Designing a minibinder against a DUF2147 domain-containing protein

The target is a DUF2147 domain-containing protein from Pseudomonadota.

Target sequence: MRFNVLVPFMVYLSLAGDASAEEIGDLMGYWRTVRHGALVKIADCGNGTPCGELAWVSEAISEGNILDIHNPDPALRAQRLIGAPILWGFSADEDGWRNGRLYNPEDGKVFRSHLQLLSHSELQVSGCFGPFCRRQIWTRSVPSFSEPSSKF

Starting binder sequence: NPEDADTENPIELTDEQMLELLIMLVLELKGEAKEAVAKASPFMQGAYARAMEVMKGMSPEEKREFVEGFAAVVKAFSDDPDSAADEVLAQ

The two are predicted to dock like this:
């Protein structure tokens, strides 16, 4: 009975990322939103910029609805809620990602948005109107397709 | 497009500051902001002044639309979403 678990691990010293949190690869993965108990999957749009889509939403928020019924474009209201675009259109900046869009399917509103990786597990997501911005902190998660704790 | 106005130097606001600014802007639409602005902190007086610059030259209807757009951000990012901002807008 032999288990050989001696695999050499390359320990990444993440010193290169401190001065500039601009790499799309560091944002890739699943992020839990604060308000709605949802998961957003962030991936490369195909041009080195972040795109996010809804990966999961709690039953408390969706109330059994599976479609993007509040979308301001009537032609999009029949699209499935899971897979709906949540984040798009960002430009790189020295402090992260700026002037993108954040879509809230609960009310159909789109906001100008900024993203900044604060740590491996914490993503600042700002929603803005004019010069005025409020931030949320989204937390890195695994795809867990079960109800998270409610914030009610 | 008011949502994209004056984007180069964003002002980051806490939840309480977002609501405070919303109250001042709703009062401004009614011509009643003077006392609330005078009692605000210097930081919040600056935020109000920046909103006045963004709204400079807007019609009354355009100002209302700006304030409603700002209120949507307050509602979307609130931990207790529907209570405080809706109450302020119903004024």
């Amino acid at each position: 009975m032999r288990f050989n678990v001696l695999v050499p691990f390359m320990v990444y010293l993440s010193l290169a990322g401190d001065a500039s949190a601009e790499e799309i690869g560091d944002l890739m993965g699943y992020w839990r939103t604060v308000r709605h108990g949802a998961l957003v999957k962030i991936a490369d749009c195909g041009n080195g910029t972040p795109c996010g889509e809804l990966a999961w939403v709690s039953e408390a928020i969706s109330e059994g609805n599976i479609l993007d019924i509040h979308n301001p474009d009537p032609a999009l209201r029949a699209q499935r809620l899971i897979g709906a675009p949540i984040l798009w259109g960002f430009s790189a900046d020295e402090d992260g990602w700026r002037n993108g869009r954040l879509y809230n399917p609960e009310d159909g509103k789109v906001f100008r948005s900024h993203l900044q990786l604060l740590s491996h597990s914490e993503l600042q997501v700002s929603g803005c109107f004019g010069p005025f911005c409020r931030r949320q902190i989204w937390t890195r998660s695994v795809p867990s397709f079960s109800e998270p704790s409610s914030k009610f | 497009n008011p949502e994209d106005a004056d984007t180069e130097n964003p002002i980051e606001l806490t939840d309480e500051q977002m609501l405070e600014l919303l109250i001042m802007l709703v009062l401004e639409l009614k011509g009643e902001a003077k006392e609330a602005v005078a009692k605000a902190s210097p930081f919040m007086q600056g935020a109000y002044a920046r909103a006045m610059e963004v709204m400079k030259g807007m019609s009354p209807e355009e100002k209302r639309e700006f304030v409603e757009g700002f209120a949507a951000v307050v509602k979307a990012f609130s931990d207790d979403p529907d209570s405080a901002a809706d109450e302020v807008l119903a004024q």

All structures and binding effects here are model predictions, and experiments might show otherwise.

The first design takes the starting binder as its template and makes Ala72→Leu in helix 5, where the alanine rests against target Phe111. With this mutation, the binder is predicted to bind about as tightly. Leucine only grazes Phe111, so its extra bulk seems to find little use. The template keeps alanine.

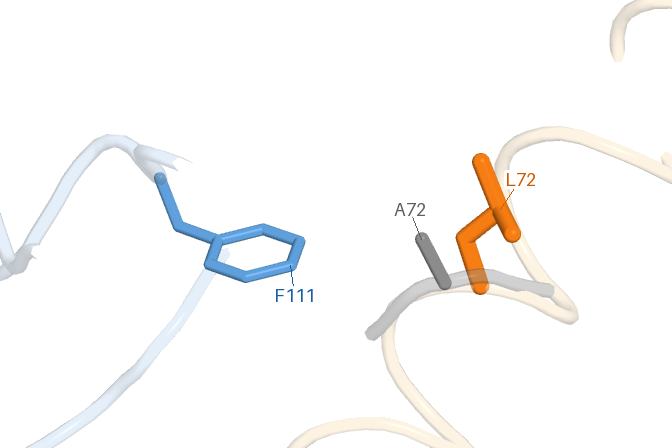
Ala72→Leu beside target Phe111, with the old side chain in gray, the new one in orange and target residues in blue. Here and below, any dashes link polar atoms that lie close in one sampled model; a bond that most other predictions lack is treated as absent in the text.

The next design combines Ile11→Leu, Met18→Glu and Phe77→Gln. Loop residue Ile11 pairs its backbone with target Pro131 and Cys133 and touches Phe132. Met18, in helix 2, lies against target Arg134. Phe77, in helix 5, contacts target Leu102, Gly127, Arg134 and Gln136. For binding, the combination is predicted to be detrimental. Leu11 preserves the loop's contacts and Glu18 gains a salt bridge to Arg134, but Gln77 holds only that arginine. The new polar contacts may not repay the lost hydrophobic packing, though no single mutation can be blamed. None is kept.

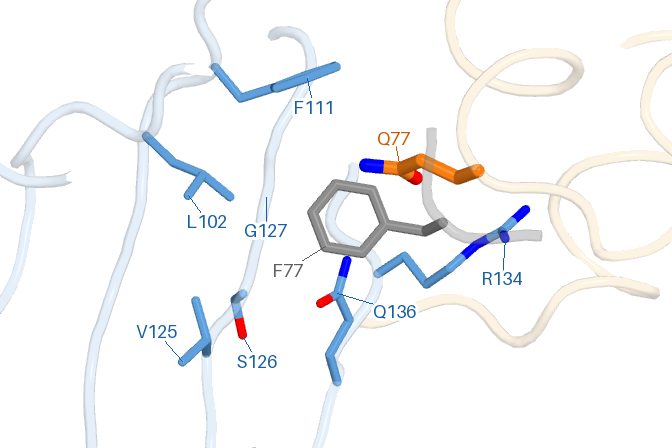
Phe77→Gln among target residues including Leu102, Gly127, Arg134 and Gln136.

Asp6→Tyr changes a helix 1 residue that leans on target Pro131. Carrying it, the binder is essentially unchanged in predicted binding. Tyrosine touches target Gly130 and Pro131, and its backbone hydrogen-bonds to Arg112, but binder Glu3 and Thr7 lose contacts. The gains and losses may cancel, and the template stands.

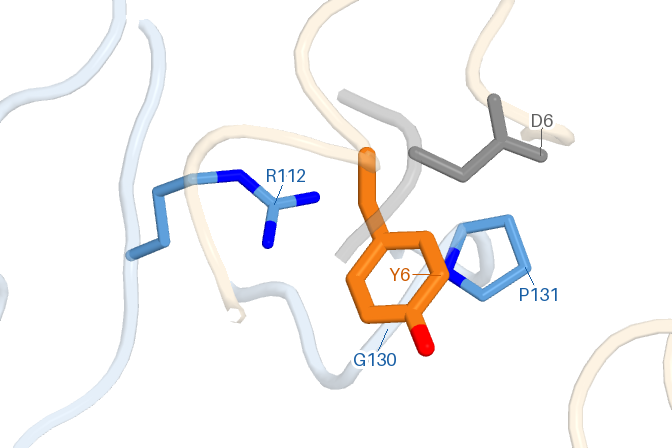
Asp6→Tyr with target Arg112, Gly130 and Pro131.

Asp6→Ser, Glu12→Lys and Asp15→Asn come together. Asp6 touches target Pro131, loop residue Glu12 skims target Ser126, Cys133 and Arg135, and Asp15 in helix 2 forms a salt bridge with target Arg134. Once these mutations are made, the binder is expected to grip more loosely than the template. Ser6 shifts to target Gly130, Lys12 only brushes Cys133, and Asn15 has a hydrogen bond in place of the salt bridge. Making the binder more positive may suit this arginine-rich surface poorly, although the individual effects cannot be separated. The set is dropped.

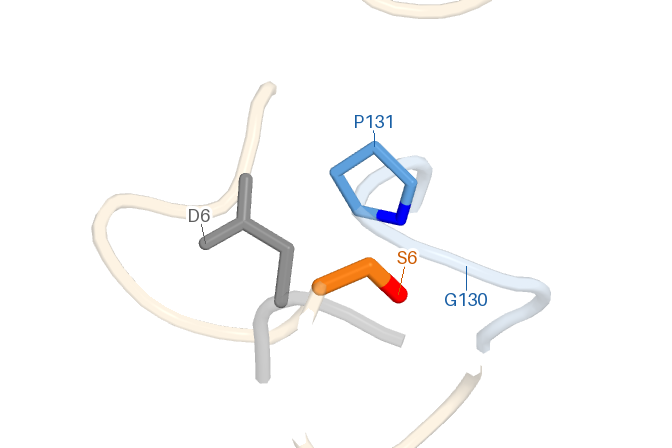
Asp6→Ser with target Gly130 and Pro131.

The binder is next changed by Leu21→Phe, at a helix 2 position touching target Phe132. What follows for predicted binding is no net effect. The new ring also meets Phe132, while binder Leu13 loses its contact there, so one hydrophobic contact may grow at another's expense. Leucine stays.

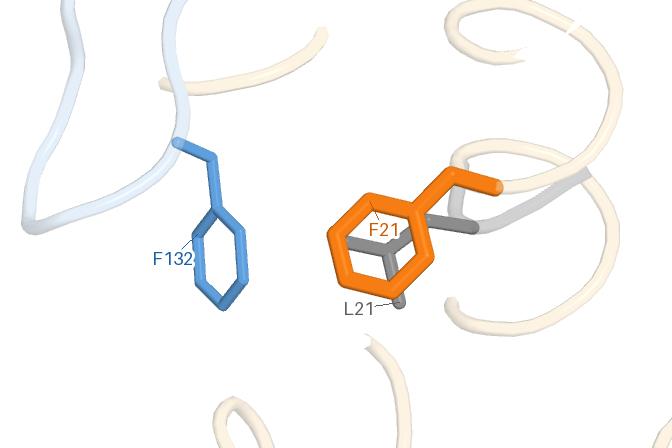
Leu21→Phe beside target Phe132.

Phe77→Arg replaces the helix 5 ring that lies against target Leu102, Gly127, Arg134 and Gln136. With this mutation, the modelled binder appears to bind about as tightly. Arginine gives up that packing and touches target Asn104, while keeping the backbone hydrogen bond to Arg134. New contacts from binder Phe70 and Val73 may compensate. The template retains Phe77, though its ring seems dispensable.

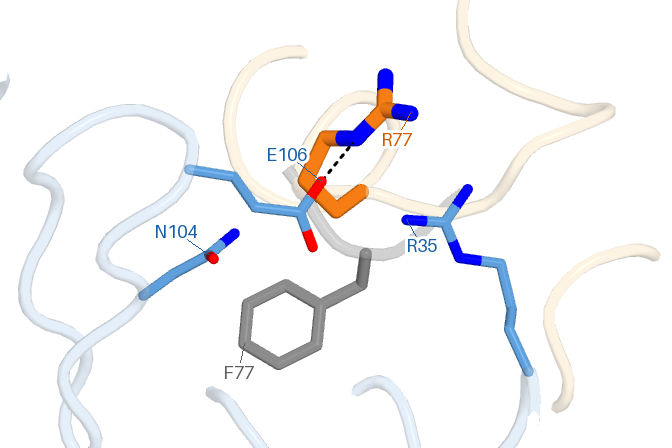
Phe77→Arg with target Arg35, Asn104 and Glu106, the old binder overlaid on the new pose.

Pro10→Glu alters a loop residue in only glancing contact with target Arg98, Pro131 and Cys133. Carrying it, the binder is greatly improved in predicted binding. Glutamate forms salt bridges with target Arg98 and Arg112, hydrogen-bonds to His114, and sits against His114 and Cys133. Elsewhere, binder Glu12 reaches target Arg135 and binder Ala72 reaches target Lys109. In this template, placing a carboxylate among positive side chains probably supplies an anchor that proline cannot. This design becomes the template.

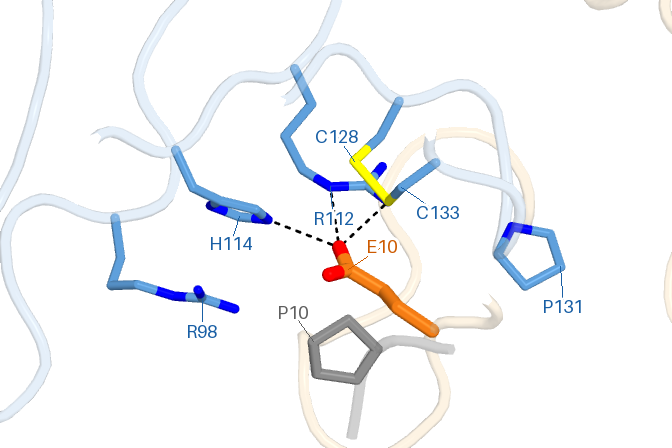
Pro10→Glu with target Arg98, Arg112, His114 and Cys133.

On that template come Asp4→Gln, Ala72→Trp and Asp79→Leu. Asp4, in helix 1, now forms a salt bridge with target Arg112, Ala72 touches target Lys109 and Phe111, and loop residue Asp79 has no steady partner. The computed effect on binding is detrimental. Gln4 loses the salt bridge, Trp72 contacts target Asp107 and Lys109 but leaves Phe111, and Leu79 remains unengaged. The lost charge pair or the bulky indole could be responsible. None of the mutations is carried forward.

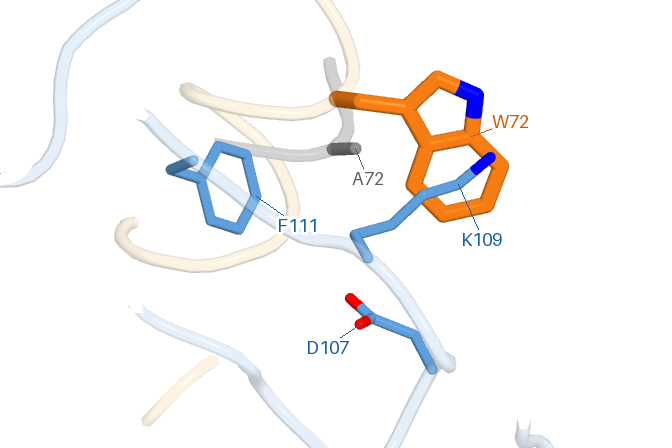
Ala72→Trp with target Asp107, Lys109 and Phe111.

Gly69→Phe adds a ring in helix 5, where glycine scarcely reaches target Phe129. Once it is made, the binder is expected to grip far more loosely than the template. The ring contacts target Lys109 and Phe129, but binder Glu3 loses its backbone bond to target Gly130, Asp4 its salt bridge, and Ala72 its contact with Lys109. A large side chain here probably pushes the surrounding interface out of place. Glycine stays.

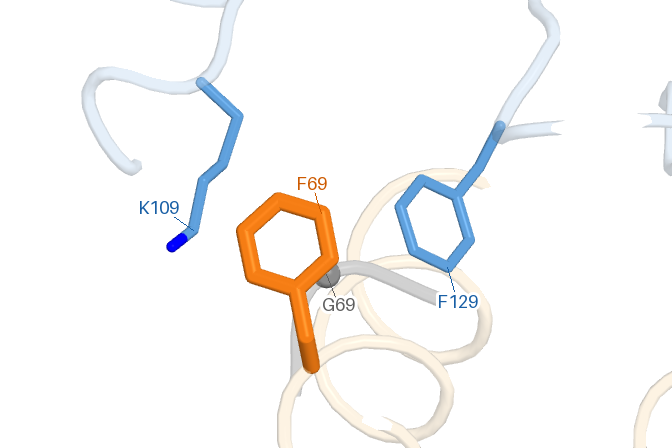
Gly69→Phe with target Lys109 and Phe129.

The binder is now changed by Asp4→Trp, Glu10→Tyr and Phe77→Gln. Asp4 pairs with target Arg112, Glu10 with target Arg98 and Arg112, and Phe77 covers the patch around target Leu102 and Gly127. What follows is a large predicted impairment. Trp4 touches target Phe129 and Tyr10 lies against Arg98, His114, Pro131 and Cys133, but neither can form a salt bridge. Gln77 again holds only target Arg134. Losing charge pairs and packing together is a plausible cause, and the template is retained.

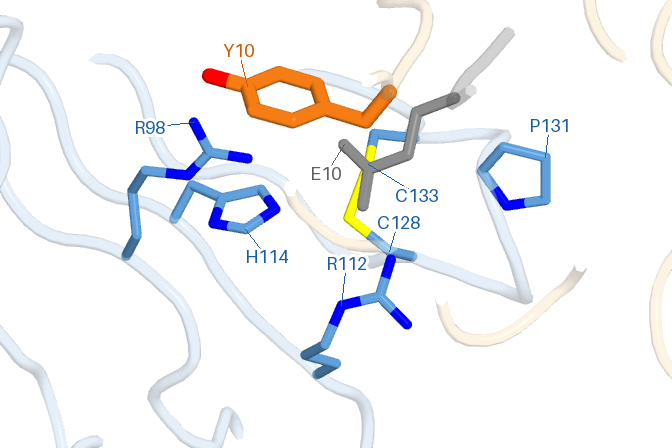
Glu10→Tyr with target Arg98, Arg112, His114, Pro131 and Cys133.

Another design joins Ala5→Gln, Glu10→Trp and Leu13→Tyr. Ala5, in helix 1, skims target Gly130 and Pro131, and Glu10 bridges target Arg98 and Arg112. Loop residue Leu13 touches target Phe132 and pairs its backbone with Cys133. With these mutations, the binder is predicted to bind far less tightly. Gln5 gains a backbone hydrogen bond to Arg112 and Tyr13 keeps leucine's contacts. Trp10 rests on target His114, Pro131 and Cys133, but the salt bridges from binder positions 4 and 10 disappear. Bulk in place of charge may be costly, though the mutations are not tested apart. The set is discarded.

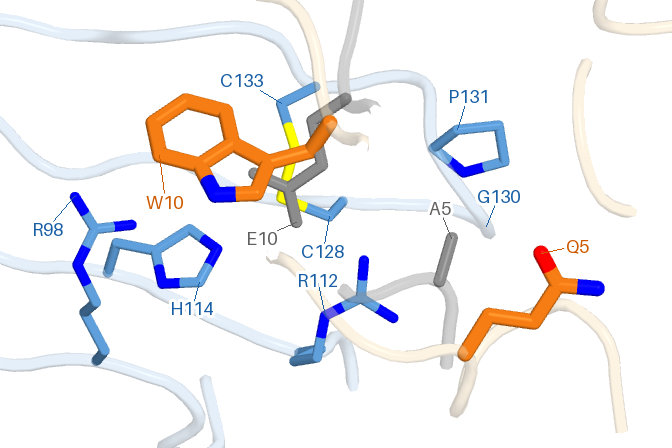
Glu10→Trp and Ala5→Gln with target Arg98, Arg112, His114, Gly130 and Pro131.

Val74→Tyr changes a helix 5 residue with no lasting target contact. For predicted binding, it is neutral. Tyrosine finds no steady partner either, which probably explains the result. Valine remains.

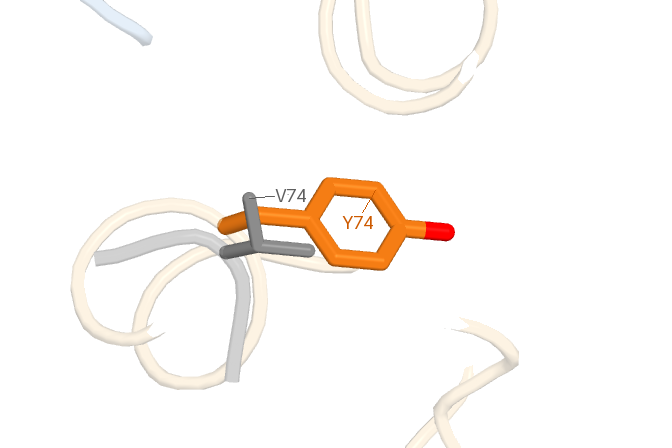
Val74→Tyr, with no target residue near enough to draw.

Ala47→Val, Phe66→Tyr and Val73→Phe are made together. Ala47, in helix 4, grazes target Phe132. In helix 5, Phe66 touches target Phe129, and Val73 touches target Phe111 and Phe129. Carrying these mutations, the binder is improved in predicted binding. Val47 settles against Phe132, Tyr66 stays on Phe129, and Phe73 spreads across target Phe111, Gly127, Cys128, Phe129, Phe132 and Cys133. Binder Asp79 also gains a salt bridge to target Arg134. Fuller packing of this aromatic patch is the likely reason, with the credit belonging to the set. This design becomes the template.

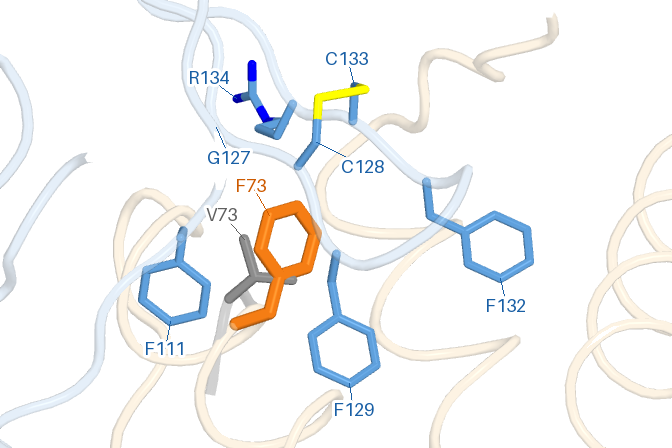
Val73→Phe with target Phe111, Gly127, Cys128, Phe129, Phe132 and Cys133.

Glu10→Pro restores the original loop residue where glutamate engages target Arg98, Arg112, His114 and Cys133. Once it is made, the binder is expected to grip about as tightly as the template. Proline loses the salt bridges and merely brushes target Pro131 and Cys133, so the contacts do not explain the result. Perhaps the fuller aromatic packing makes the binder less dependent on this anchor, since a mutation's value can depend on its background. The template keeps Glu10.

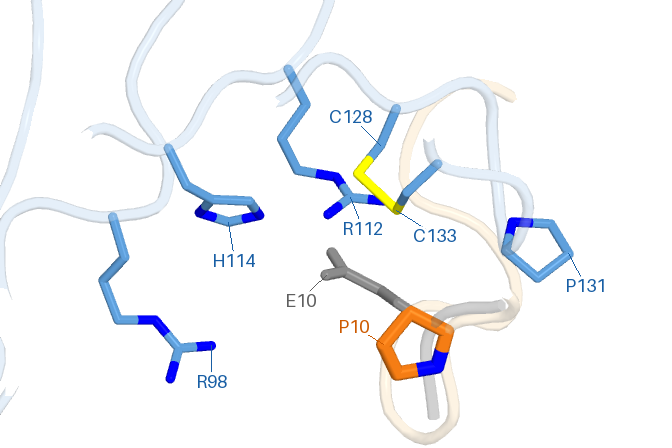
Glu10→Pro with target Arg98, Arg112, His114, Pro131 and Cys133.

The binder is changed by Asp15→Ser, at the helix 2 position that forms a salt bridge with target Arg134. No net effect on binding is predicted. Serine hardly reaches the arginine, but binder Asp79 also pairs with it in the template, which may make Asp15 expendable. The mutation is not kept.

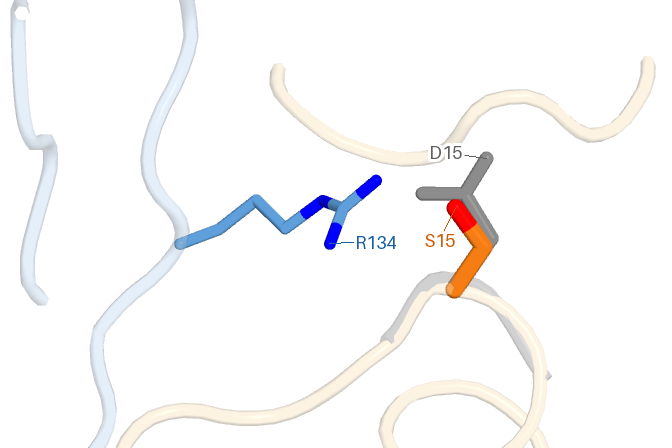
Asp15→Ser beside target Arg134.

The best design overall carries Pro10→Glu, Ala47→Val, Phe66→Tyr and Val73→Phe. It is predicted to bind far better than the starting binder, and its interface is modelled with confidence.

Final binder sequence: NPEDADTENEIELTDEQMLELLIMLVLELKGEAKEAVAKASPFMQGVYARAMEVMKGMSPEEKREYVEGFAAFVKAFSDDPDSAADEVLAQ

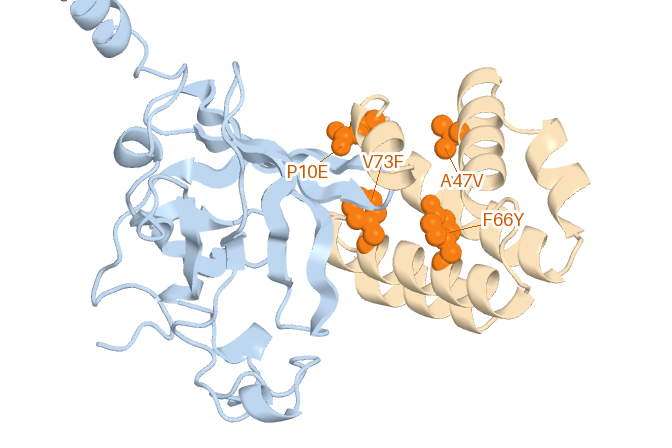
The final complex, with the target in pale blue, the binder in pale orange and the mutated side chains as orange spheres.

The predictions favor a binder that pairs the backbone of positions 11 and 13 with target Pro131 and Cys133, and surrounds target Phe111, Phe129 and Phe132 with hydrophobic side chains. Binder Val47, Tyr66 and Phe73 help as a group, alongside Leu21 and Phe70. They also favor acidic residues facing the target's arginines, especially glutamate at position 10, although proline does about as well there once the aromatic patch is better filled. Position 77 tolerates phenylalanine or arginine, and position 15 aspartate or serine, in the templates tested. Extra bulk alone at positions 6, 21, 72 or 74 brings no predicted gain. The predictions argue against a large ring in place of Gly69 and, less certainly because these changes come only in combinations, against aromatics at position 10, glutamine at position 77 and removing several acidic residues at once.